Fitting a nanobody to the helical face of a DUF4286 protein

The helical site on this DUF4286 domain-containing protein posed a mixed chemical problem. Isoleucine, leucine, methionine and aromatic side chains lay among aspartates and glutamates, so a binder had to cover greasy surface without stripping water from charged groups and leaving them unpaired.

Target sequence: MIIYNVTIKVSPEINLDWLIWMKEIHIPGILDTGLFHDYRMSRLLEQDDTDGPTYTVQYYTDSYENYQTYLQEYAAKFRELSFDMWGDNFVAFRTVMQVV

Starting nanobody: QGQLVESGGGLVQPGGSLRLSCADAGDFSSTSILAWYRQAPGKERELVARIFSEVTTKYADFVKGRFTISRDNAKSTLYLQMNSLKPEDTAMYYCARLDFKNGFLSEPSYWGQGTRVTVSA

Computed backbone of the complex, before any changes:
Amino acid sequence: MIIYNVTIKVSPEINLDWLIWMKEIHIPGILDTGLFHDYRMSRLLEQDDTDGPTYTVQYYTDSYENYQTYLQEYAAKFRELSFDMWGDNFVAFRTVMQVV
Amino acid sequence: QGQLVESGGGLVQPGGSLRLSCADAGDFSSTSILAWYRQAPGKERELVARIFSEVTTKYADFVKGRFTISRDNAKSTLYLQMNSLKPEDTAMYYCARLDFKNGFLSEPSYWGQGTRVTVSA
Repeated sequence: MIIYNVTIKVSPEINLDWLIWMKEIHIPGILDTGLFHDYRMSRLLEQDDTDGPTYTVQYYTDSYENYQTYLQEYAAKFRELSFDMWGDNFVAFRTVMQVV
Repeated sequence: QGQLVESGGGLVQPGGSLRLSCADAGDFSSTSILAWYRQAPGKERELVARIFSEVTTKYADFVKGRFTISRDNAKSTLYLQMNSLKPEDTAMYYCARLDFKNGFLSEPSYWGQGTRVTVSA
């Protein structure tokens, strides 16, 4: 099992709109690629949230090849849309993990 | 065939103000992007401003703080407050709804008839 993990810090100003967009638009769009079969979204606790909250979204797939296909065919397009929507109001960090 | 109806255009002197309105016969979705476009004679239609939900807005560079987009979801109405109007703002103004398909922003499915704004001495 492969986990594509995205950690996102968002500014307080966009937080509510960004959550609506994530849950109703962005995450469903990523799942619609057919490359990931589930996700989990969480908020990081015990953080300094002065500059806004931090979230994780973990996308699950059984195939490293599906993750590679996502990178090749979709990842840049979704990042470009995210940047067009939110500009400098968020920072994202990406990791890929294998369940052991 | 969506029914987008723009109003509030007219003739105004340079430095003047107008408030454009756009009514939709259906409800605005909170997940739709609502936008104002304009088209001057002989030019392509260009984005003026867009709004997602209540607070997330984007303006074309030529706006330079002069215009404010807002929406009233209860009345299904989009607004454009235009201040400090200039002759180069003379155009047909259109509202549009942009929807997301599979997480990506689509081109507008509908256009209204538009409302004319003329800025001249």

All structures and binding outcomes described here came from computation, and none was measured.

In the starting model, the nanobody's second binding loop, CDR2, lay against target Asp17, Trp21, Ile25, Asp84, Met85 and Trp86. CDR3 reached toward target Asp32, Lys77, Phe78 and Leu81, while CDR1 met target Glu24 and Ile25. Each mutant was made from, and compared with, the best design so far, called the reference. Every mutation was in the binder.

(1) Threonine 56 in CDR2 was mutated to serine. The threonine had hydrogen-bonded to target Asp17 through both backbone and side chain, and rested against target Trp86. The change was predicted to strengthen binding, and this mutant became the reference. Ser56 kept the Trp86 contact but now bonded to the backbone of target Met85. Binder Ser53 and Val55 settled against target Asp17, with Val55 also reaching Ile14, while binder Phe52 left Asp17 and binder Arg50 lost its bond to the target Asp84 backbone. Removing a methyl group probably let the loop seat itself better.

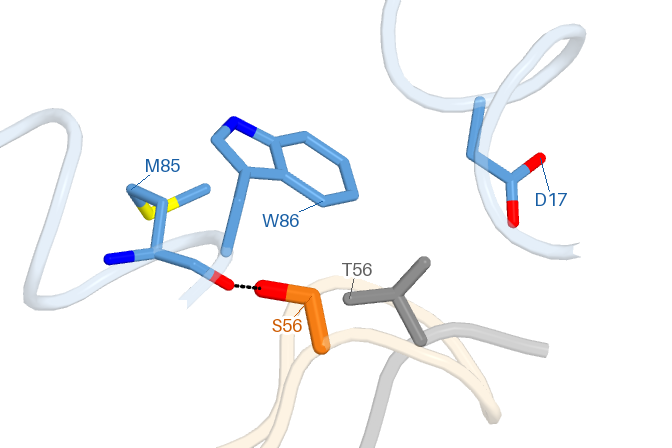
Threonine 56 to serine, with the old side chain in gray, the new one in orange, and target Asp17, Met85 and Trp86 in blue. In every panel, a dashed line is a polar contact in that particular model; some don't hold up in repeat predictions, and the text doesn't count them.

(2) Asparagine 102 in CDR3, which lay against target Asp32, was mutated to glutamine. Predicted binding was essentially unchanged, so the reference stayed. Gln102 made the same contact, suggesting that there was room for a longer amide but nothing more for it to gain.

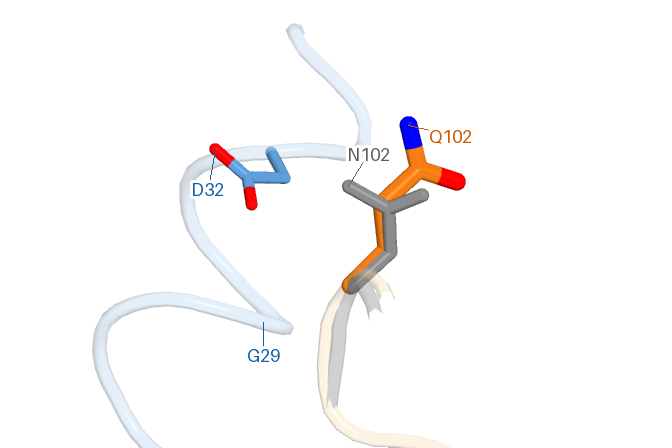
Asparagine 102 to glutamine, beside target Gly29 and Asp32.

(3) Serine 56, which bonded to the target Met85 backbone and touched Trp86, was mutated to methionine. This was predicted to weaken binding, and serine was retained. Met56 contacted target Ile14 and Trp86, but the hydrogen bond was gone and binder Val55 no longer reached Ile14. The added nonpolar surface apparently did not repay those losses.

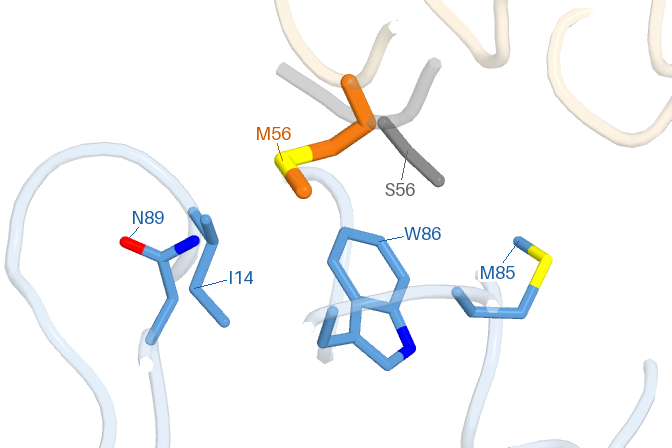
Serine 56 to methionine, with target Ile14, Met85, Trp86 and Asn89.

(4) Phenylalanine 52 in CDR2 was mutated to valine. Its ring had covered target Trp21, Ile25, Met85 and Trp86. The mutation was predicted to weaken binding greatly and was dropped. The mutant could not be placed reliably on the target, leaving its contacts unknown. A short, branched side chain probably could not span this broad hydrophobic patch.

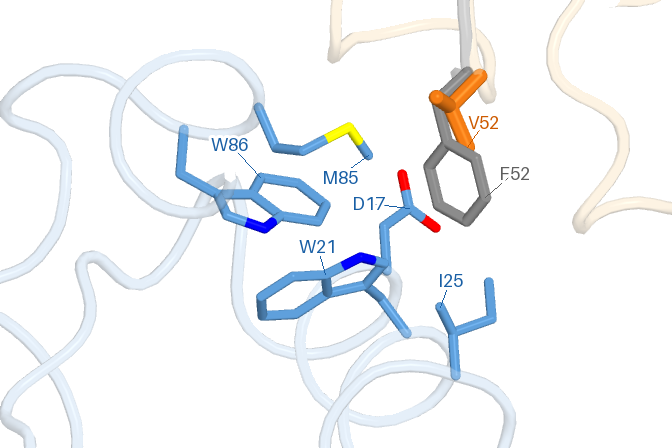
Phenylalanine 52 to valine, with the mutant laid onto the earlier design's pose among target Asp17, Trp21, Ile25, Met85 and Trp86.

(5) Serine 30 in CDR1, which had no lasting contact with the target, was mutated to arginine. Binding was predicted to strengthen, and Arg30 joined Ser56 in the reference. The arginine lay along target Ile20 and formed a salt bridge with target Glu24. Its long hydrocarbon stem and positive tip likely suited this pairing of a greasy residue with an acid.

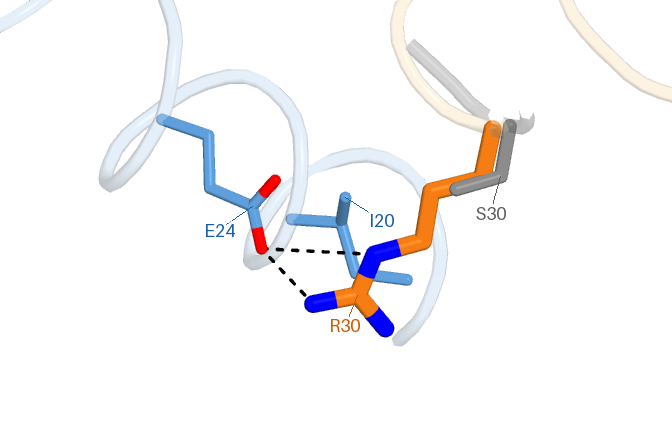
Serine 30 to arginine, with target Ile20 and Glu24.

(6) Asparagine 102 to glutamine was tried again, now in a reference where the asparagine both touched and hydrogen-bonded to target Asp32. The prediction showed no appreciable change in binding, and asparagine stayed. Gln102 kept the contact without the hydrogen bond, which suggested that this bond contributed little by itself.

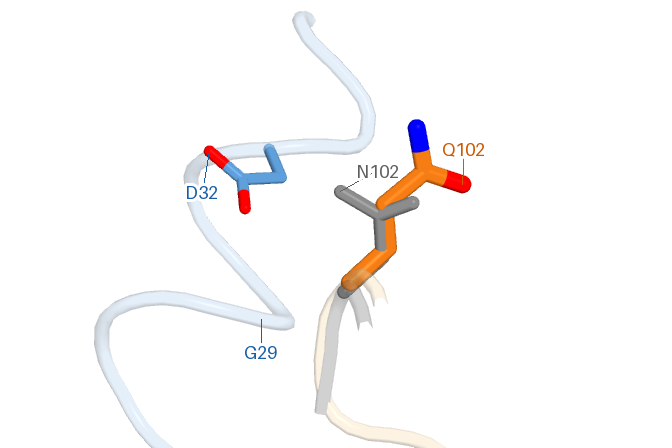
Asparagine 102 to glutamine, near target Gly29 and Asp32.

(7) Asparagine 102, still bonded to target Asp32, was next mutated to serine. Predicted binding held level, leaving the reference as it was. Ser102 preserved both the contact and the hydrogen bond, so a small hydroxyl seemed able to stand in for the amide.

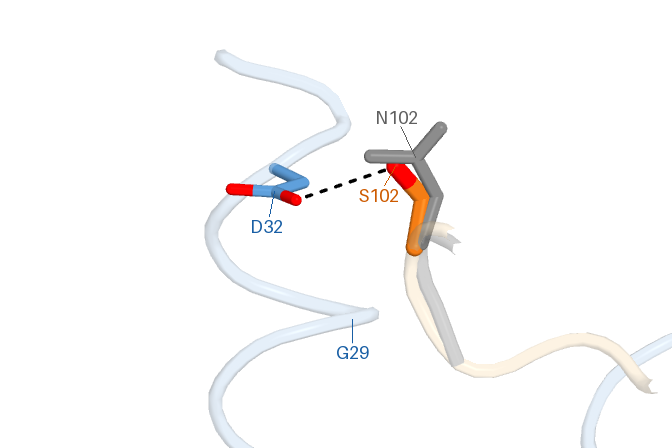
Asparagine 102 to serine, with target Gly29 and Asp32.

(8) Three mutations came together: phenylalanine 52 to tryptophan and glutamate 54 to proline in CDR2, and phenylalanine 104 to leucine in CDR3. Phe52 had covered target Trp21, Ile25, Met85 and Trp86, Glu54 had lacked a stable partner, and Phe104 had leaned on target Lys77 and Phe78. The combination was predicted to strengthen binding, and all three were carried forward. Trp52 held the same patch and added target Asp17, which Pro54 grazed, while Leu104 kept its predecessor's partners. Binder Thr31 drew back from target Glu24 and Ile25, and binder Ser53 lost its packing against Asp17. A larger ring, a stiffer loop or one less negative charge near an acidic surface might each have helped, but their effects could not be separated.

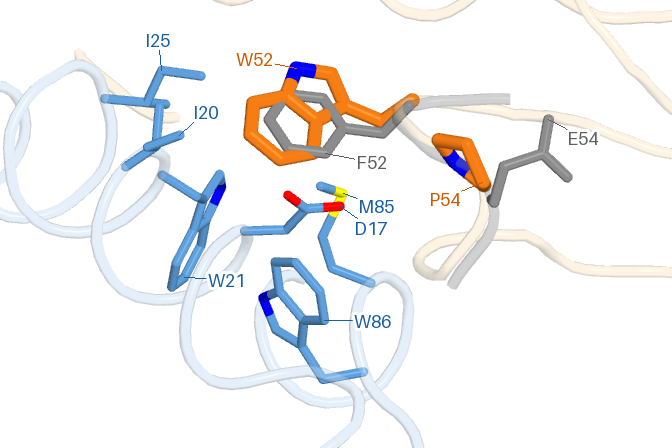
Phenylalanine 52 to tryptophan and glutamate 54 to proline, with target Asp17, Ile20, Trp21, Ile25, Met85 and Trp86.

(9) In CDR3, glycine 103 was mutated to glutamine, leucine 104 to phenylalanine and leucine 105 to isoleucine. Gly103 had skimmed target Ile25, Gly29, Phe78 and Leu81, Leu104 had met target Lys77 and Phe78, and Leu105 had rested on target Leu81. Binding was predicted to weaken sharply, and none was kept. Gln103 contacted target Tyr74 and Phe78, Phe104 held only Lys77, and Ile105 stayed on Leu81, while binder Asn102 lost target Asp32. Crowding at position 103 may have displaced the loop, though this mutant could not isolate the cause.

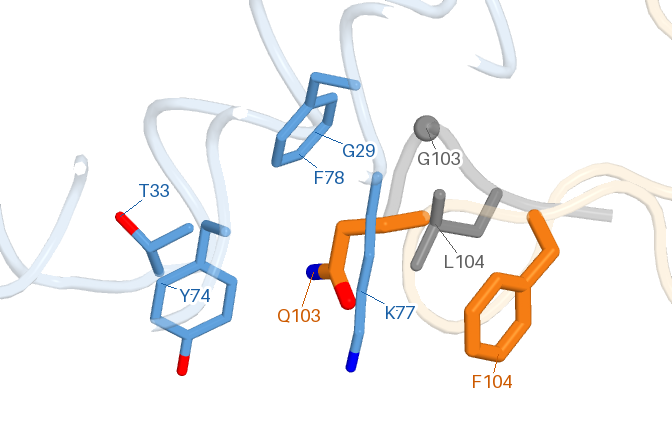
Glycine 103 to glutamine and leucine 104 to phenylalanine, with the old binder laid onto the new pose beside target Gly29, Thr33, Tyr74, Lys77 and Phe78.

(10) Serine 56, the partner of target Met85 and Trp86, was mutated to glycine. A large weakening of binding was predicted, so serine remained. Gly56 only brushed Met85. Binder Trp52 and Val55 both lost target Asp17, and the Arg30 salt bridge broke, although binder Thr31 regained target Ile25. Losing the serine's hydrogen bond while adding flexibility probably loosened CDR2 and shifted the wider interface.

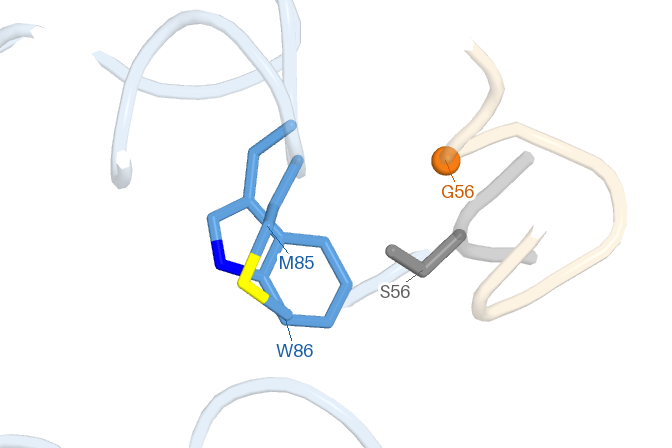
Serine 56 to glycine, with target Met85 and Trp86.

(11) Proline 54, in glancing contact with target Asp17, was mutated to leucine. The substitution was predicted to weaken binding and was discarded. Leu54 touched Asp17 just as lightly, so the contacts did not explain the result. Proline's restricted backbone may have helped shape the loop.

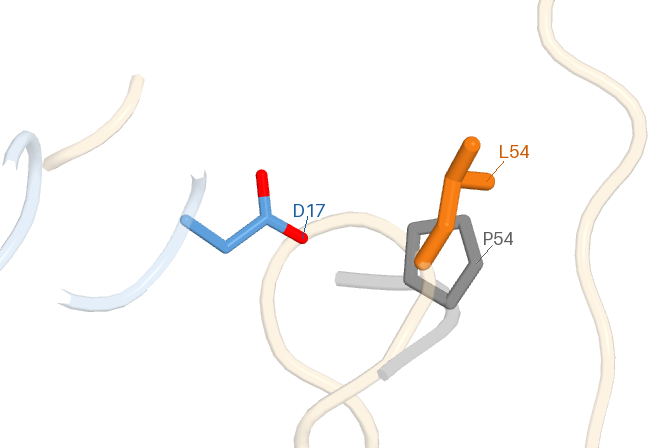
Proline 54 to leucine, beside target Asp17.

(12) This mutant combined serine 56 to tryptophan, lysine 58 to histidine and glycine 103 to isoleucine. Ser56 had engaged target Met85 and Trp86, Lys58 had formed a salt bridge with target Asp84, and Gly103 had lain lightly on the surface around target Gly29 and Phe78. Together they were predicted to weaken binding severely, and the reference stood. No dependable model of the complex emerged. Bulk at two small positions and the loss of a positive charge were all plausible causes.

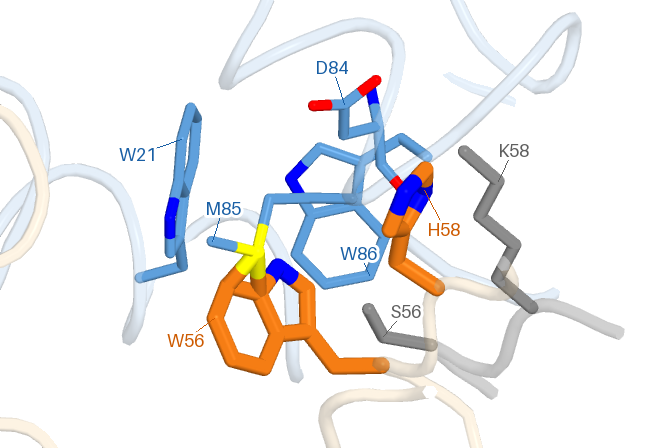
Serine 56 to tryptophan and lysine 58 to histidine, with target Trp21, Asp84, Met85 and Trp86.

(13) Glycine 103, which grazed target Ile25, Gly29, Phe78 and Leu81, was mutated to phenylalanine. This single change was predicted to weaken binding greatly, and glycine was kept. The ring pressed against target Gly29 and Phe78, but binder Asn102 lost target Asp32 and binder Leu104 lost Phe78. The new contacts apparently came at the neighbors' expense, suggesting that the loop needed glycine's small size or backbone freedom.

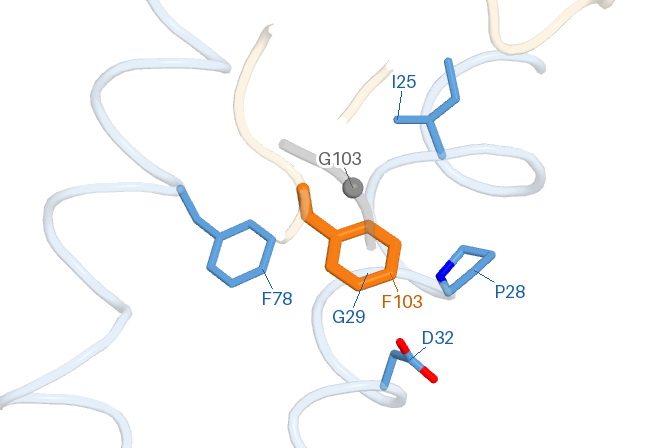
Glycine 103 to phenylalanine, with target Ile25, Pro28, Gly29, Asp32 and Phe78.

(14) Each loop received a mutation: threonine 31 to tyrosine, arginine 50 to asparagine and asparagine 102 to tyrosine. Thr31 had brushed target Ile25, Arg50 had made a salt bridge with target Asp84, and Asn102 had bonded to target Asp32. Predicted binding weakened drastically, and all three were dropped. The mutant's placement was too uncertain to assign contacts. Removing the salt bridge or accommodating either large ring could have been responsible.

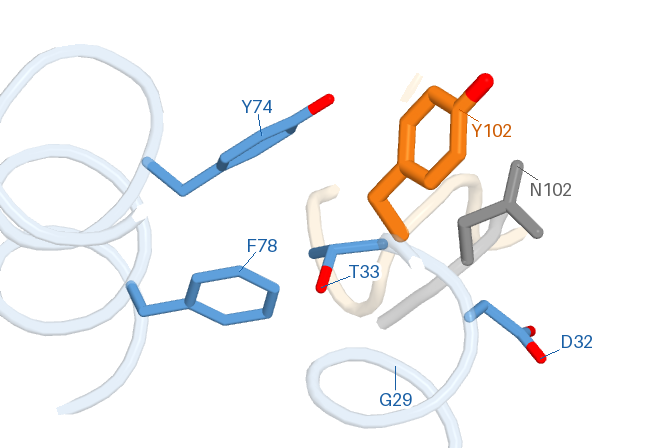
Asparagine 102 to tyrosine, with target Gly29, Asp32, Thr33, Tyr74 and Phe78.

(15) Leucine 104, which sat against target Lys77 and Phe78, was mutated to histidine. The exchange was predicted to weaken binding by a wide margin, so leucine stayed. His104 reached the same partners, but binder Asn102 came away from target Asp32. A polar ring probably matched the lysine's hydrocarbon stem and the target's phenyl ring less well than leucine did.

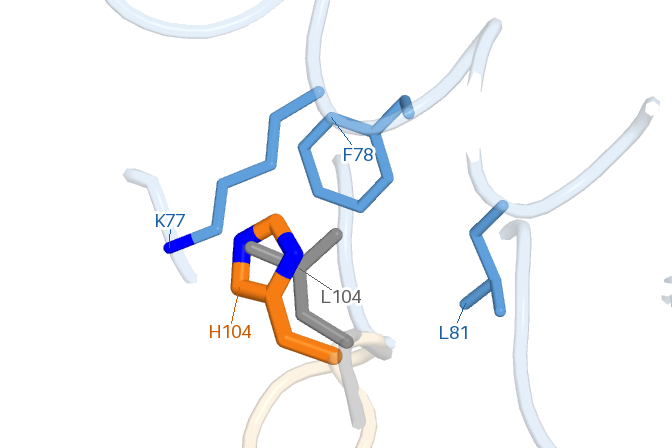
Leucine 104 to histidine, with target Lys77, Phe78 and Leu81.

(16) Valine 55 was mutated to leucine, lysine 58 to arginine and leucine 104 to aspartate. Val55 had contacted target Ile14 and Asp17, Lys58 had paired with target Asp84, and Leu104 had covered target Lys77 and Phe78. The set was predicted to weaken binding greatly and was not adopted. Arg58 kept the salt bridge and bonded to the Asp84 backbone, but Leu55 made only faint contacts. Asp104 left both partners and merely grazed target Leu81, while binder Asn102 lost target Asp32. A carboxylate on hydrophobic surface was a likely liability, although it was not tested alone.

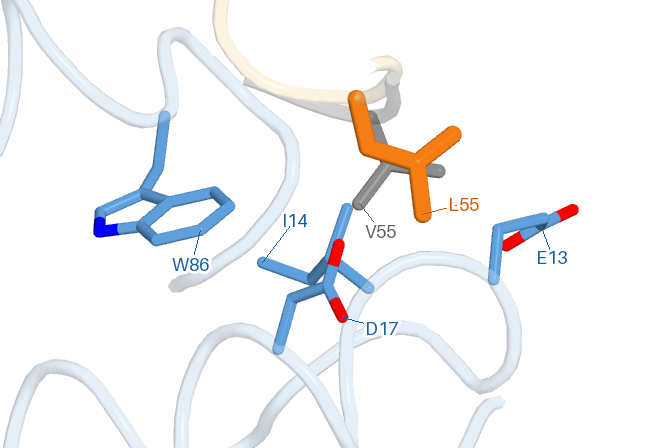
Valine 55 to leucine, with target Glu13, Ile14, Asp17 and Trp86.

(17) Serine 53 in CDR2, which hydrogen-bonded to target Asp17, was mutated to alanine. Binding was predicted to weaken, and serine was retained. Ala53 still lay against Asp17, but its methyl group could not donate a hydrogen bond, probably leaving the acid less well satisfied.

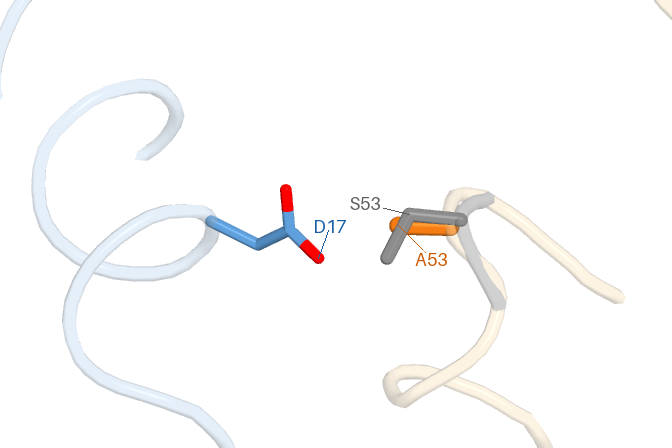
Serine 53 to alanine, beside target Asp17.

(18) Lysine 58, which lay against target Asp84 and formed a salt bridge with it, was mutated to arginine on its own. Predicted binding was about the same, and the reference kept lysine. Arg58 only brushed target Phe83 and Asp84. The contacts did not explain this tolerance, though a positive charge nearby may have sufficed.

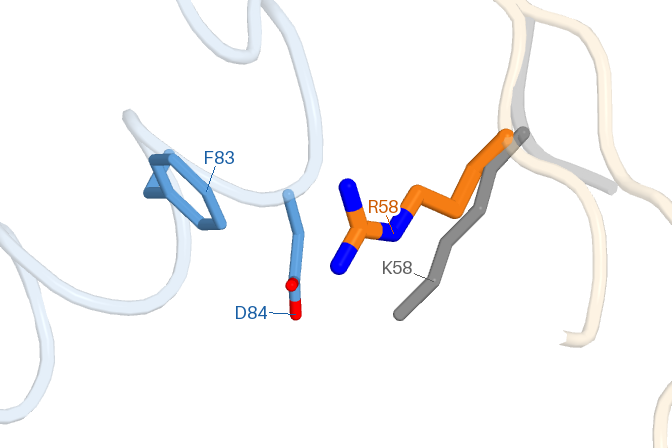
Lysine 58 to arginine, with target Phe83 and Asp84.

The best design overall was mutant 8, which carried Arg30, Trp52, Pro54, Ser56 and Leu104. Its interface was modelled with confidence, and it was predicted to bind far more strongly than the starting nanobody.

Final sequence: QGQLVESGGGLVQPGGSLRLSCADAGDFSRTSILAWYRQAPGKERELVARIWSPVSTKYADFVKGRFTISRDNAKSTLYLQMNSLKPEDTAMYYCARLDFKNGLLSEPSYWGQGTRVTVSA

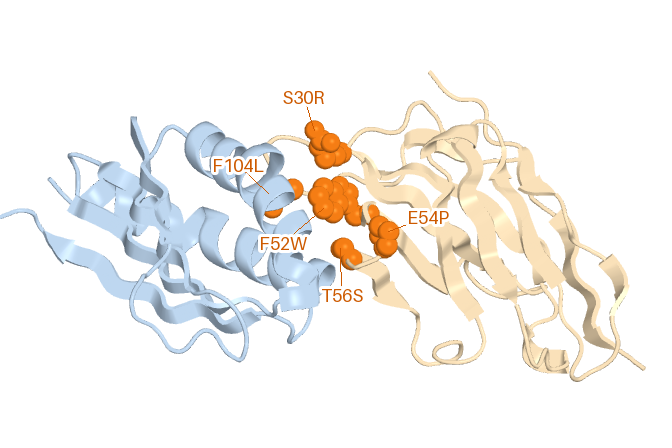
The whole final complex, with the target in pale blue, the binder in pale orange, and side chains that differ from the start as orange spheres.

The predictions favored a large aromatic side chain at binder position 52, spread over target Trp21, Ile25, Met85 and Trp86, and a nonpolar one at 104 against target Lys77 and Phe78. Binder Val55, Phe100 and Leu105 extended this hydrophobic cover, though none was tested individually. Around it, the models favored partners for the target's acids: arginine at 30 for Glu24, serine at 53 for Asp17, and probably positive charges at 50 and 58 for Asp84. Position 102, facing target Asp32, accepted asparagine, glutamine or serine.

The predictions also favored residues that seemed to seat the binder's loops: serine at 56 to bond with the target Met85 backbone, proline over leucine at 54, and glycine at 103. They argued against a small side chain at 52, removing the hydroxyl at 53 or 56, adding bulk at 103, and placing a polar or charged group at 104.